# Substitutions at the interface between an antibody and At4g17700

The target was At4g17700, an uncharacterized protein from Arabidopsis thaliana, and the binder was an antibody Fv.

Target sequence: MEEYEFLVRVREAGGFDIEHLMDTKPSSCVIGCREFDNNDDYNAHIVLFARMGIHKYNMIQGTNLQLSCVEKYNYRSPRVYSAFYITLIAKDPDACNSLVTFQTRVVEEGFNMTKLSCNIARPKPGPQENAALPRHSVDLEPVDVFYKGSLPEWPPEDAFNDNI

Starting antibody: VH: EVQLVESGGGVVQPGRSLRLSCSASGFRFSDYAMSWVRQAPGKGLEWVAYIRYEGSNKWYADSVKGRFTISRDNSKNTLFLQMDSLRPEDTGVYFCAREHDYEWFDYWGQGTPVTVSS VL: DIQMTQSPSSLSASVGDRVTITCRASQGIYEYLTWYQQTPGKAPKLLIYDQSNLETGVPSRFSGSGSGTDYTFTISSLQPEDIATYYCQQYYNVPYTFGQGTKLQIT

Predicted structure:
Amino acid sequence: MEEYEFLVRVREAGGFDIEHLMDTKPSSCVIGCREFDNNDDYNAHIVLFARMGIHKYNMIQGTNLQLSCVEKYNYRSPRVYSAFYITLIAKDPDACNSLVTFQTRVVEEGFNMTKLSCNIARPKPGPQENAALPRHSVDLEPVDVFYKGSLPEWPPEDAFNDNI
Amino acid sequence: EVQLVESGGGVVQPGRSLRLSCSASGFRFSDYAMSWVRQAPGKGLEWVAYIRYEGSNKWYADSVKGRFTISRDNSKNTLFLQMDSLRPEDTGVYFCAREHDYEWFDYWGQGTPVTVSS
Amino acid sequence: DIQMTQSPSSLSASVGDRVTITCRASQGIYEYLTWYQQTPGKAPKLLIYDQSNLETGVPSRFSGSGSGTDYTFTISSLQPEDIATYYCQQYYNVPYTFGQGTKLQIT
Repeated sequence: MEEYEFLVRVREAGGFDIEHLMDTKPSSCVIGCREFDNNDDYNAHIVLFARMGIHKYNMIQGTNLQLSCVEKYNYRSPRVYSAFYITLIAKDPDACNSLVTFQTRVVEEGFNMTKLSCNIARPKPGPQENAALPRHSVDLEPVDVFYKGSLPEWPPEDAFNDNI
Repeated sequence: EVQLVESGGGVVQPGRSLRLSCSASGFRFSDYAMSWVRQAPGKGLEWVAYIRYEGSNKWYADSVKGRFTISRDNSKNTLFLQMDSLRPEDTGVYFCAREHDYEWFDYWGQGTPVTVSS
Repeated sequence: DIQMTQSPSSLSASVGDRVTITCRASQGIYEYLTWYQQTPGKAPKLLIYDQSNLETGVPSRFSGSGSGTDYTFTISSLQPEDIATYYCQQYYNVPYTFGQGTKLQIT
């Protein structure tokens, strides 16, 4: 039962800001918290997922947010899928280049990354006292549909790699 | 192909006992947590009991706690539910289910019916 | 405990129809939701996890969506093999709880 109770606490926190819970994590739970490090071999995948989230948000909301940097990510890697909760900084050129903390959740399904889904893409909500954080759920098509139409292409609108 | 086959259901009087079995095949049984889920006639599904992959950690719904005992024999790929002091509200179909990492049930058996009535 | 209410309890539709089933939670469950299919005489089968992700081997005519307390399961073009009872399940908080089921029949 301790595994279920830990996962409930993670879900109540919204999955993005869970560092304070990690001292109570059961060893049987496969969850990691990582600060983003340019020397990590997995960094290209995390940056790709971050750009997916920003691109999907821009398409749906009619905005022009640009990736500035990735701050941190949490991941859970069960046998059949991996979920990545990515916290990043985006720049908004239409708001005097203001910086916004942005959250995106990307699910990698299958062995060998055959399918990606982005189901959360939003500016970080303001501070809340409630145990469960609101989520702006972006109902996106599975990424394998997206990639099969343009594979192996990067998001077409966000080519501002000079700020990464 | 993952298969789960329940057996041991039947019609019994209140206060009696039944022992359900679930035979597992097509996967490494000892790697997975297992659960029992039941469905009363015309009602939704209820998570009844859980057992960890090695058998050392168990959970029961409040409605069955103290009356039901979940167990497993990993050498025989078999999950069990011992149901004692049966009540009419325990009537339903009982499903064996494989757990996906403490979240959902990715494979189910076809169920075994249990009827508790006078 | 979080209560899950499905609507409708049963429905009939023709082959090729678009079918929609709703699942309402008694509180926000933040997309921690699964959908199962149980065909007559067969085991329940996982279709959709994490609100919208199709399990491997599930046809693309099945989809899931929703947020907060209101979730939707859709079959874009009903097929004869889709005769079944469909269940939602939340896994936001313990104990994990299920809807009462929606029985789908073909006219």

Numbering is sequential along each chain rather than by an antibody scheme. Antibody residues are labeled heavy-chain or light-chain, and all others belong to the target.

The site had two main parts: an N-terminal helix presenting Glu3, Tyr4, Val8 and Arg11, and a patch running from Arg76 through the Pro78–Tyr81 loop, with Glu109 nearby. Light-chain CDR3 and heavy-chain CDR2 met the helix, heavy-chain CDR1 met the loop, and heavy-chain CDR3 reached both.

All structures and binding outcomes here were computed, not measured. Each variant was compared with the baseline, the best design up to that point.

## 1. Heavy-chain Trp104→Met

Heavy-chain Trp104, in CDR3, rested against Tyr81. Replacing it with methionine was predicted to weaken binding, so the tryptophan stayed. Methionine only grazed Tyr81, which suggests that a slim, flexible side chain could not supply the surface of a broad ring.

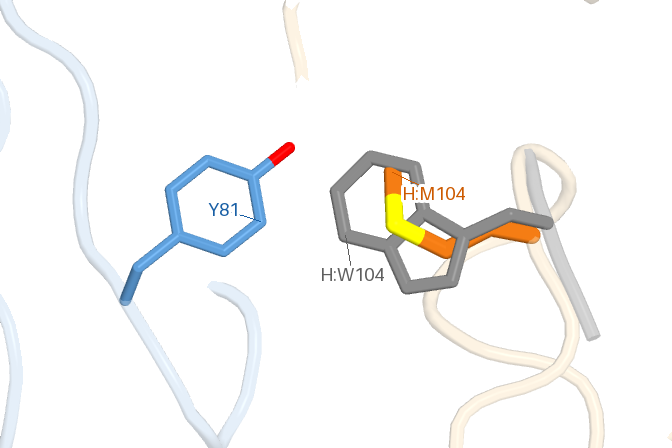
Heavy-chain Trp104→Met beside Tyr81, with the old side chain in gray, the new one in orange and target residues in blue. Each close-up shows one of several predicted models, with close polar atoms joined by dashes; a bond that most other predictions lack is treated as absent in the text.

## 2. Light-chain Val94→Leu

Light-chain Val94, in CDR3, touched Tyr4 and Val8 on the helix. Leucine was predicted to strengthen binding and entered the baseline.

It packed against Tyr4 and added a backbone hydrogen bond to it. The antibody also shifted, with the heavy chain gaining contacts at Arg79 and Val80 while losing some at Met1 and Tyr4. The benefit may have come from this repositioning as much as from leucine's own contacts.

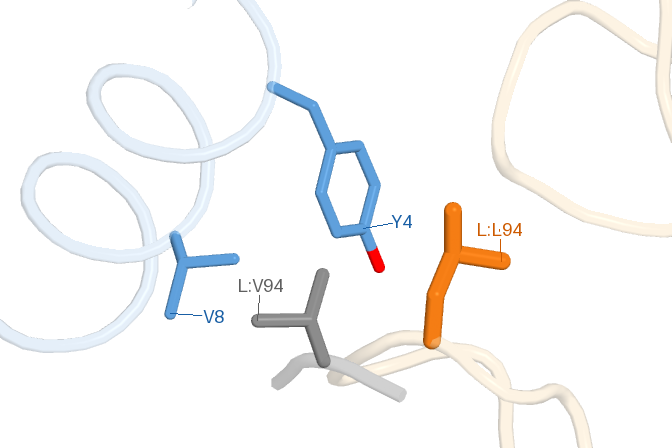
Light-chain Val94→Leu with Tyr4 and Val8.

## 3. Heavy-chain Tyr53→Asp + heavy-chain His100→Phe

Heavy-chain Tyr53, in CDR2, lay against Pro78 and Arg79, while heavy-chain His100, in CDR3, touched Tyr81 and hydrogen-bonded to Glu109. The pair was predicted to weaken binding greatly and was dropped.

The antibody could not be placed reliably. Aspartate lacks tyrosine's packing surface, and phenylalanine's ring cannot make the hydrogen bond, so either could have been responsible.

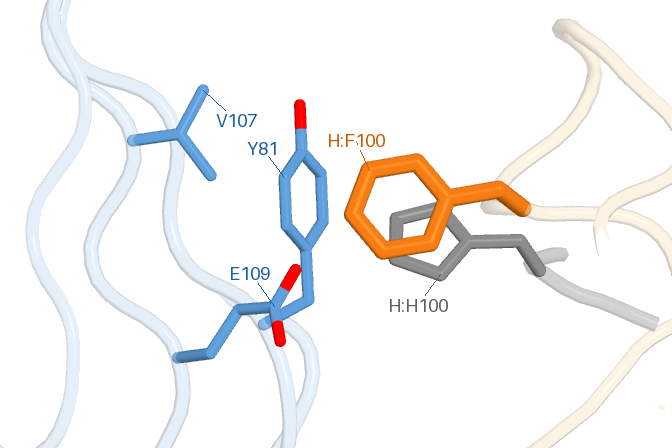
Heavy-chain His100→Phe with Tyr81, Val107 and Glu109.

## 4. Heavy-chain Arg52→Trp

In CDR2, heavy-chain Arg52 formed a salt bridge with Glu3, though it also sat near the positive Arg76. Tryptophan sharply weakened predicted binding, and the baseline held. No dependable pose emerged, plausibly because a bulky neutral ring both removed the salt bridge and crowded the site.

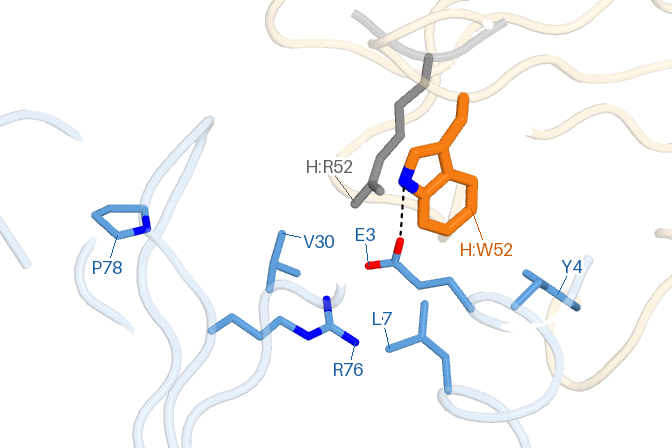
Heavy-chain Arg52→Trp among Glu3, Tyr4, Leu7, Val30, Arg76 and Pro78.

## 5. Heavy-chain His100→Gln + light-chain Leu94→Phe

Heavy-chain His100 contacted Tyr81 and Glu109, and light-chain Leu94 held Tyr4. Together, the substitutions were predicted to weaken binding substantially, and neither was kept.

Glutamine lay against Val80 and Tyr81 without bonding to Glu109. Phenylalanine still touched Tyr4 but lacked the backbone hydrogen bond. Packing alone apparently did not make up for these polar contacts, although the two effects could not be separated.

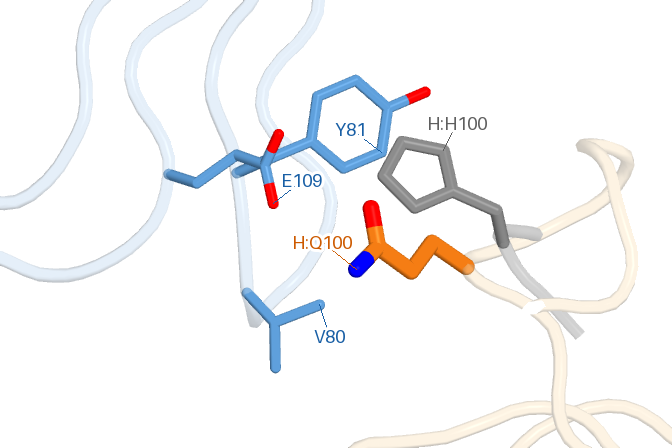
Heavy-chain His100→Gln with Val80, Tyr81 and Glu109.

## 6. Heavy-chain Tyr32→Trp + heavy-chain His100→Arg

Heavy-chain Tyr32, in CDR1, leaned on Val80, close to where heavy-chain His100 met Tyr81 and Glu109. This variant was predicted to strengthen binding slightly and became the baseline.

Tryptophan kept the Val80 contact, while arginine stretched along Val80 and Tyr81 and formed a salt bridge with Glu109. That charge pairing is a plausible source of the gain, but the credit belongs to the pair.

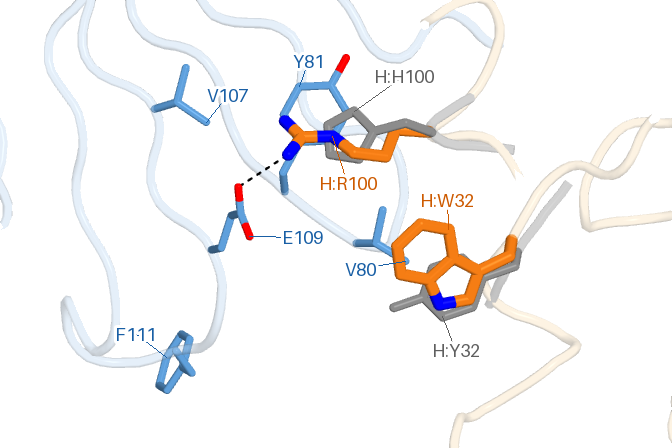
Heavy-chain Tyr32→Trp + heavy-chain His100→Arg with Val80, Tyr81, Val107, Glu109 and Phe111.

## 7. Light-chain Tyr32→Gln + light-chain Asp50→Glu

Light-chain Tyr32, in CDR1, touched Arg11 and Arg135. Light-chain Asp50, in CDR2, made salt bridges with Arg105 and Arg135 and hydrogen bonds with Asn119 and His136. Predicted binding was essentially unchanged, so the baseline stood.

Glutamine packed against Arg11 and hydrogen-bonded to it, while glutamate kept only the Arg105 bridge. New heavy-chain contacts with Phe111 and Arg76 may have offset the losses around Arg135.

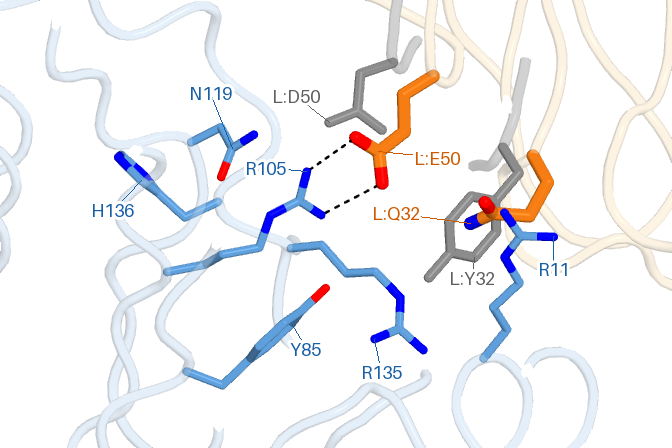
Light-chain Tyr32→Gln + light-chain Asp50→Glu with Arg11, Tyr85, Arg105, Asn119, Arg135 and His136.

## 8. Light-chain Tyr92→Trp

Light-chain Tyr92, in CDR3, sat against Val8 and Arg11, with a backbone hydrogen bond to the latter. Tryptophan made little difference to predicted binding and was not adopted. It preserved the Arg11 interactions and traded Val8 for Glu12 and Ala132, apparently an even exchange.

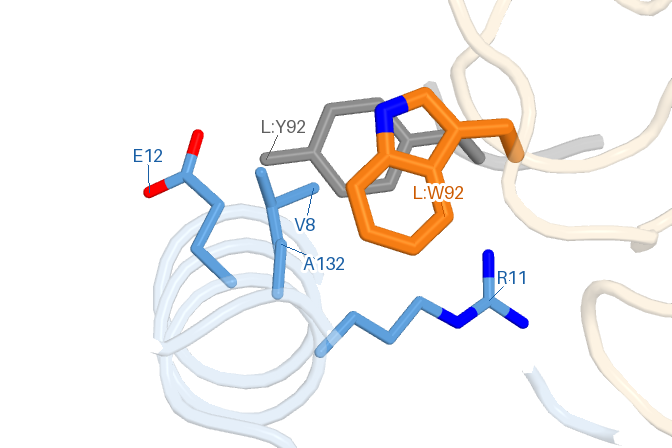
Light-chain Tyr92→Trp with Val8, Arg11, Glu12 and Ala132.

## 9. Heavy-chain Trp32→Tyr + light-chain Leu94→Glu

Heavy-chain Trp32 covered Val80, and light-chain Leu94 engaged Tyr4. Changing both was predicted to weaken binding severely, and the variant was set aside.

Its pose was too uncertain to interpret. Since earlier baselines had tolerated the tyrosine, the likelier culprit was a charged glutamate where leucine had provided nonpolar packing.

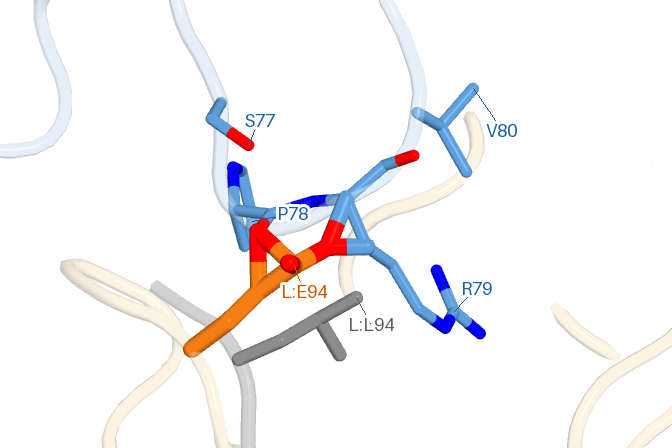
Light-chain Leu94→Glu with Ser77, Pro78, Arg79 and Val80, the old binder overlaid on the new pose.

## 10. Heavy-chain Trp32→Tyr + heavy-chain Arg100→Lys

Both original residues touched Val80, and heavy-chain Arg100 also reached Tyr81 and Glu109. Predicted binding became much weaker, so both stayed.

With no trustworthy pose, contacts could not explain the result. Lysine keeps the charge but lacks arginine's reach and flat guanidinium group, which may have mattered alone or together with the smaller ring.

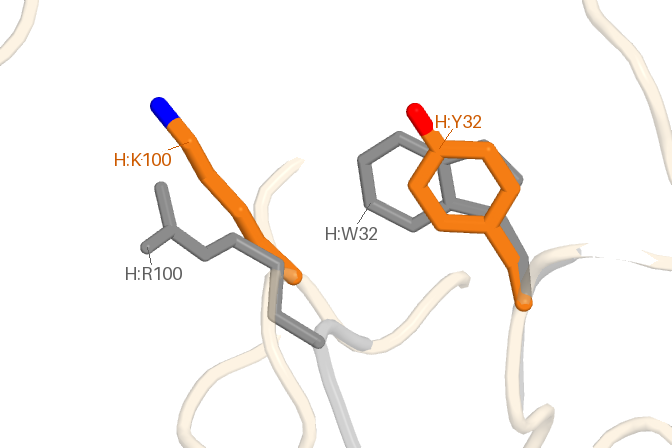
Heavy-chain Trp32→Tyr + heavy-chain Arg100→Lys, the old binder overlaid on the new pose.

## 11. Heavy-chain Arg52→Lys + heavy-chain Trp59→Tyr

In CDR2, heavy-chain Arg52 paired with Glu3 near Arg76, and heavy-chain Trp59 rested on Glu2 and Tyr4. The combination was predicted to strengthen binding, and both substitutions were carried forward.

Lysine kept the salt bridge, packed against Glu3 and no longer came close to Arg76. Tyrosine preserved the packing and added a hydrogen bond to Glu2. Reduced repulsion and the new bond could each have helped.

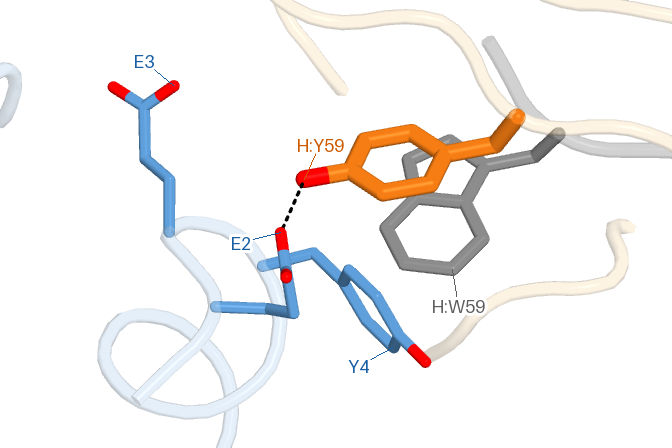
Heavy-chain Trp59→Tyr with Glu2, Glu3 and Tyr4.

## 12. Heavy-chain Arg28→Asp

Heavy-chain Arg28, in CDR1, only brushed Phe111. Reversing its charge left predicted binding about level, and arginine was retained. Aspartate made no lasting contact with the target, consistent with a peripheral position that contributed little.

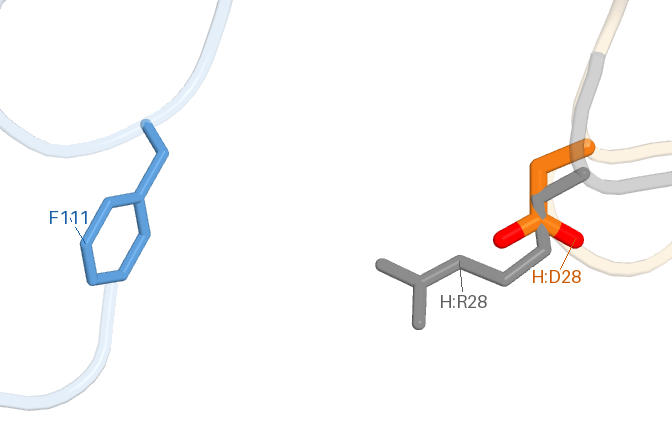
Heavy-chain Arg28→Asp with Phe111.

## 13. Heavy-chain Asp31→Trp + light-chain Tyr32→Pro

In the two CDR1 loops, heavy-chain Asp31 lay against Arg79 and light-chain Tyr32 against Arg11. These substitutions were predicted to weaken binding drastically and were discarded.

No clear binding pose was found. Proline may have distorted its loop, or tryptophan may have been too large beside Arg79.

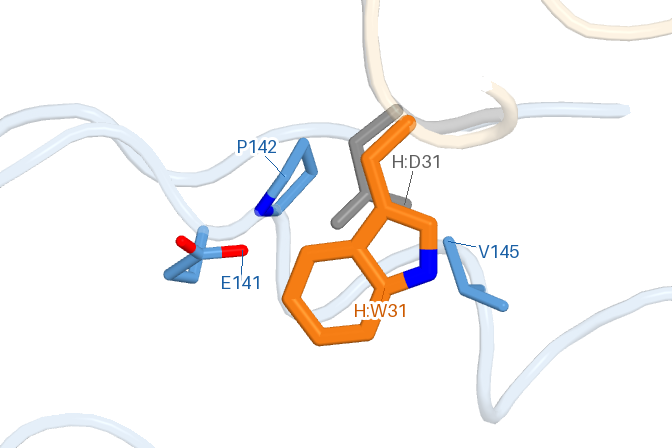
Heavy-chain Asp31→Trp with Glu141, Pro142 and Val145, the old binder overlaid on the new pose.

## 14. Heavy-chain Tyr59→Trp

Heavy-chain Tyr59 touched Glu2 and Tyr4 and hydrogen-bonded to Glu2. Restoring tryptophan was predicted to weaken binding, so tyrosine remained.

Tryptophan packed against the same residues but lost the hydrogen bond. Because heavy-chain Lys52 stayed in place, this comparison showed that tyrosine contributed in its own right, probably through that bond.

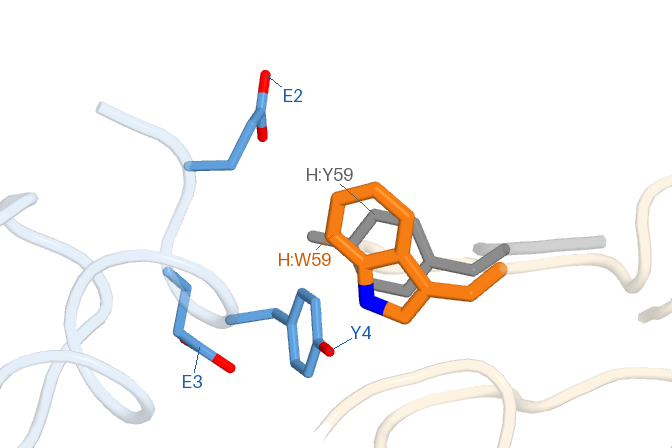
Heavy-chain Tyr59→Trp with Glu2, Glu3 and Tyr4.

## The resulting design

Variant 11 was the best overall, with much stronger predicted binding than the start and a moderately confident interface. It carried heavy-chain Tyr32→Trp + Arg52→Lys + Trp59→Tyr + His100→Arg, along with light-chain Val94→Leu.

Final antibody: VH: EVQLVESGGGVVQPGRSLRLSCSASGFRFSDWAMSWVRQAPGKGLEWVAYIKYEGSNKYYADSVKGRFTISRDNSKNTLFLQMDSLRPEDTGVYFCARERDYEWFDYWGQGTPVTVSS VL: DIQMTQSPSSLSASVGDRVTITCRASQGIYEYLTWYQQTPGKAPKLLIYDQSNLETGVPSRFSGSGSGTDYTFTISSLQPEDIATYYCQQYYNLPYTFGQGTKLQIT

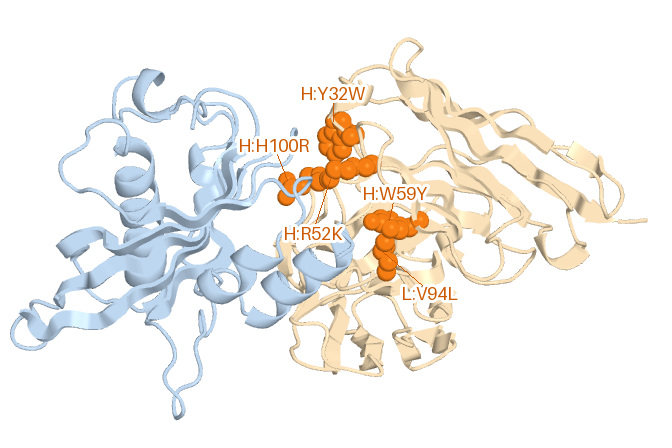
The final complex, with the target in pale blue, the antibody in pale orange and side chains that differ from the start as orange spheres.

## What this target wants from a binder

At the target's acidic N-terminus, the predictions favored a positive charge facing Glu3 and a hydrogen-bonding ring beside Glu2, supplied by heavy-chain Lys52 and heavy-chain Tyr59. Against Tyr4, they preferred aliphatic leucine at light-chain position 94. Heavy-chain Tyr102 and light-chain Tyr92 also lined the helix, and the latter tolerated tryptophan.

Around the target's loop, they favored a large ring on Val80 together with a long, positive side chain reaching Glu109, provided by heavy-chain Trp32 and heavy-chain Arg100. Tryptophan also fared better than methionine at heavy-chain position 104. Heavy-chain Asp101 and heavy-chain Glu103 made polar contacts with Arg76 and Tyr81 but were never varied.

The predictions argued against tryptophan at heavy-chain positions 52 and 59. Other warnings came only from paired substitutions and are less certain: phenylalanine, glutamine or lysine at heavy-chain 100, aspartate at heavy-chain 53, tryptophan at heavy-chain 31, phenylalanine or glutamate at light-chain 94, and proline at light-chain 32. Overall, the favored variants kept their packing on Tyr4 and the loop while adding a hydrogen bond or salt bridge.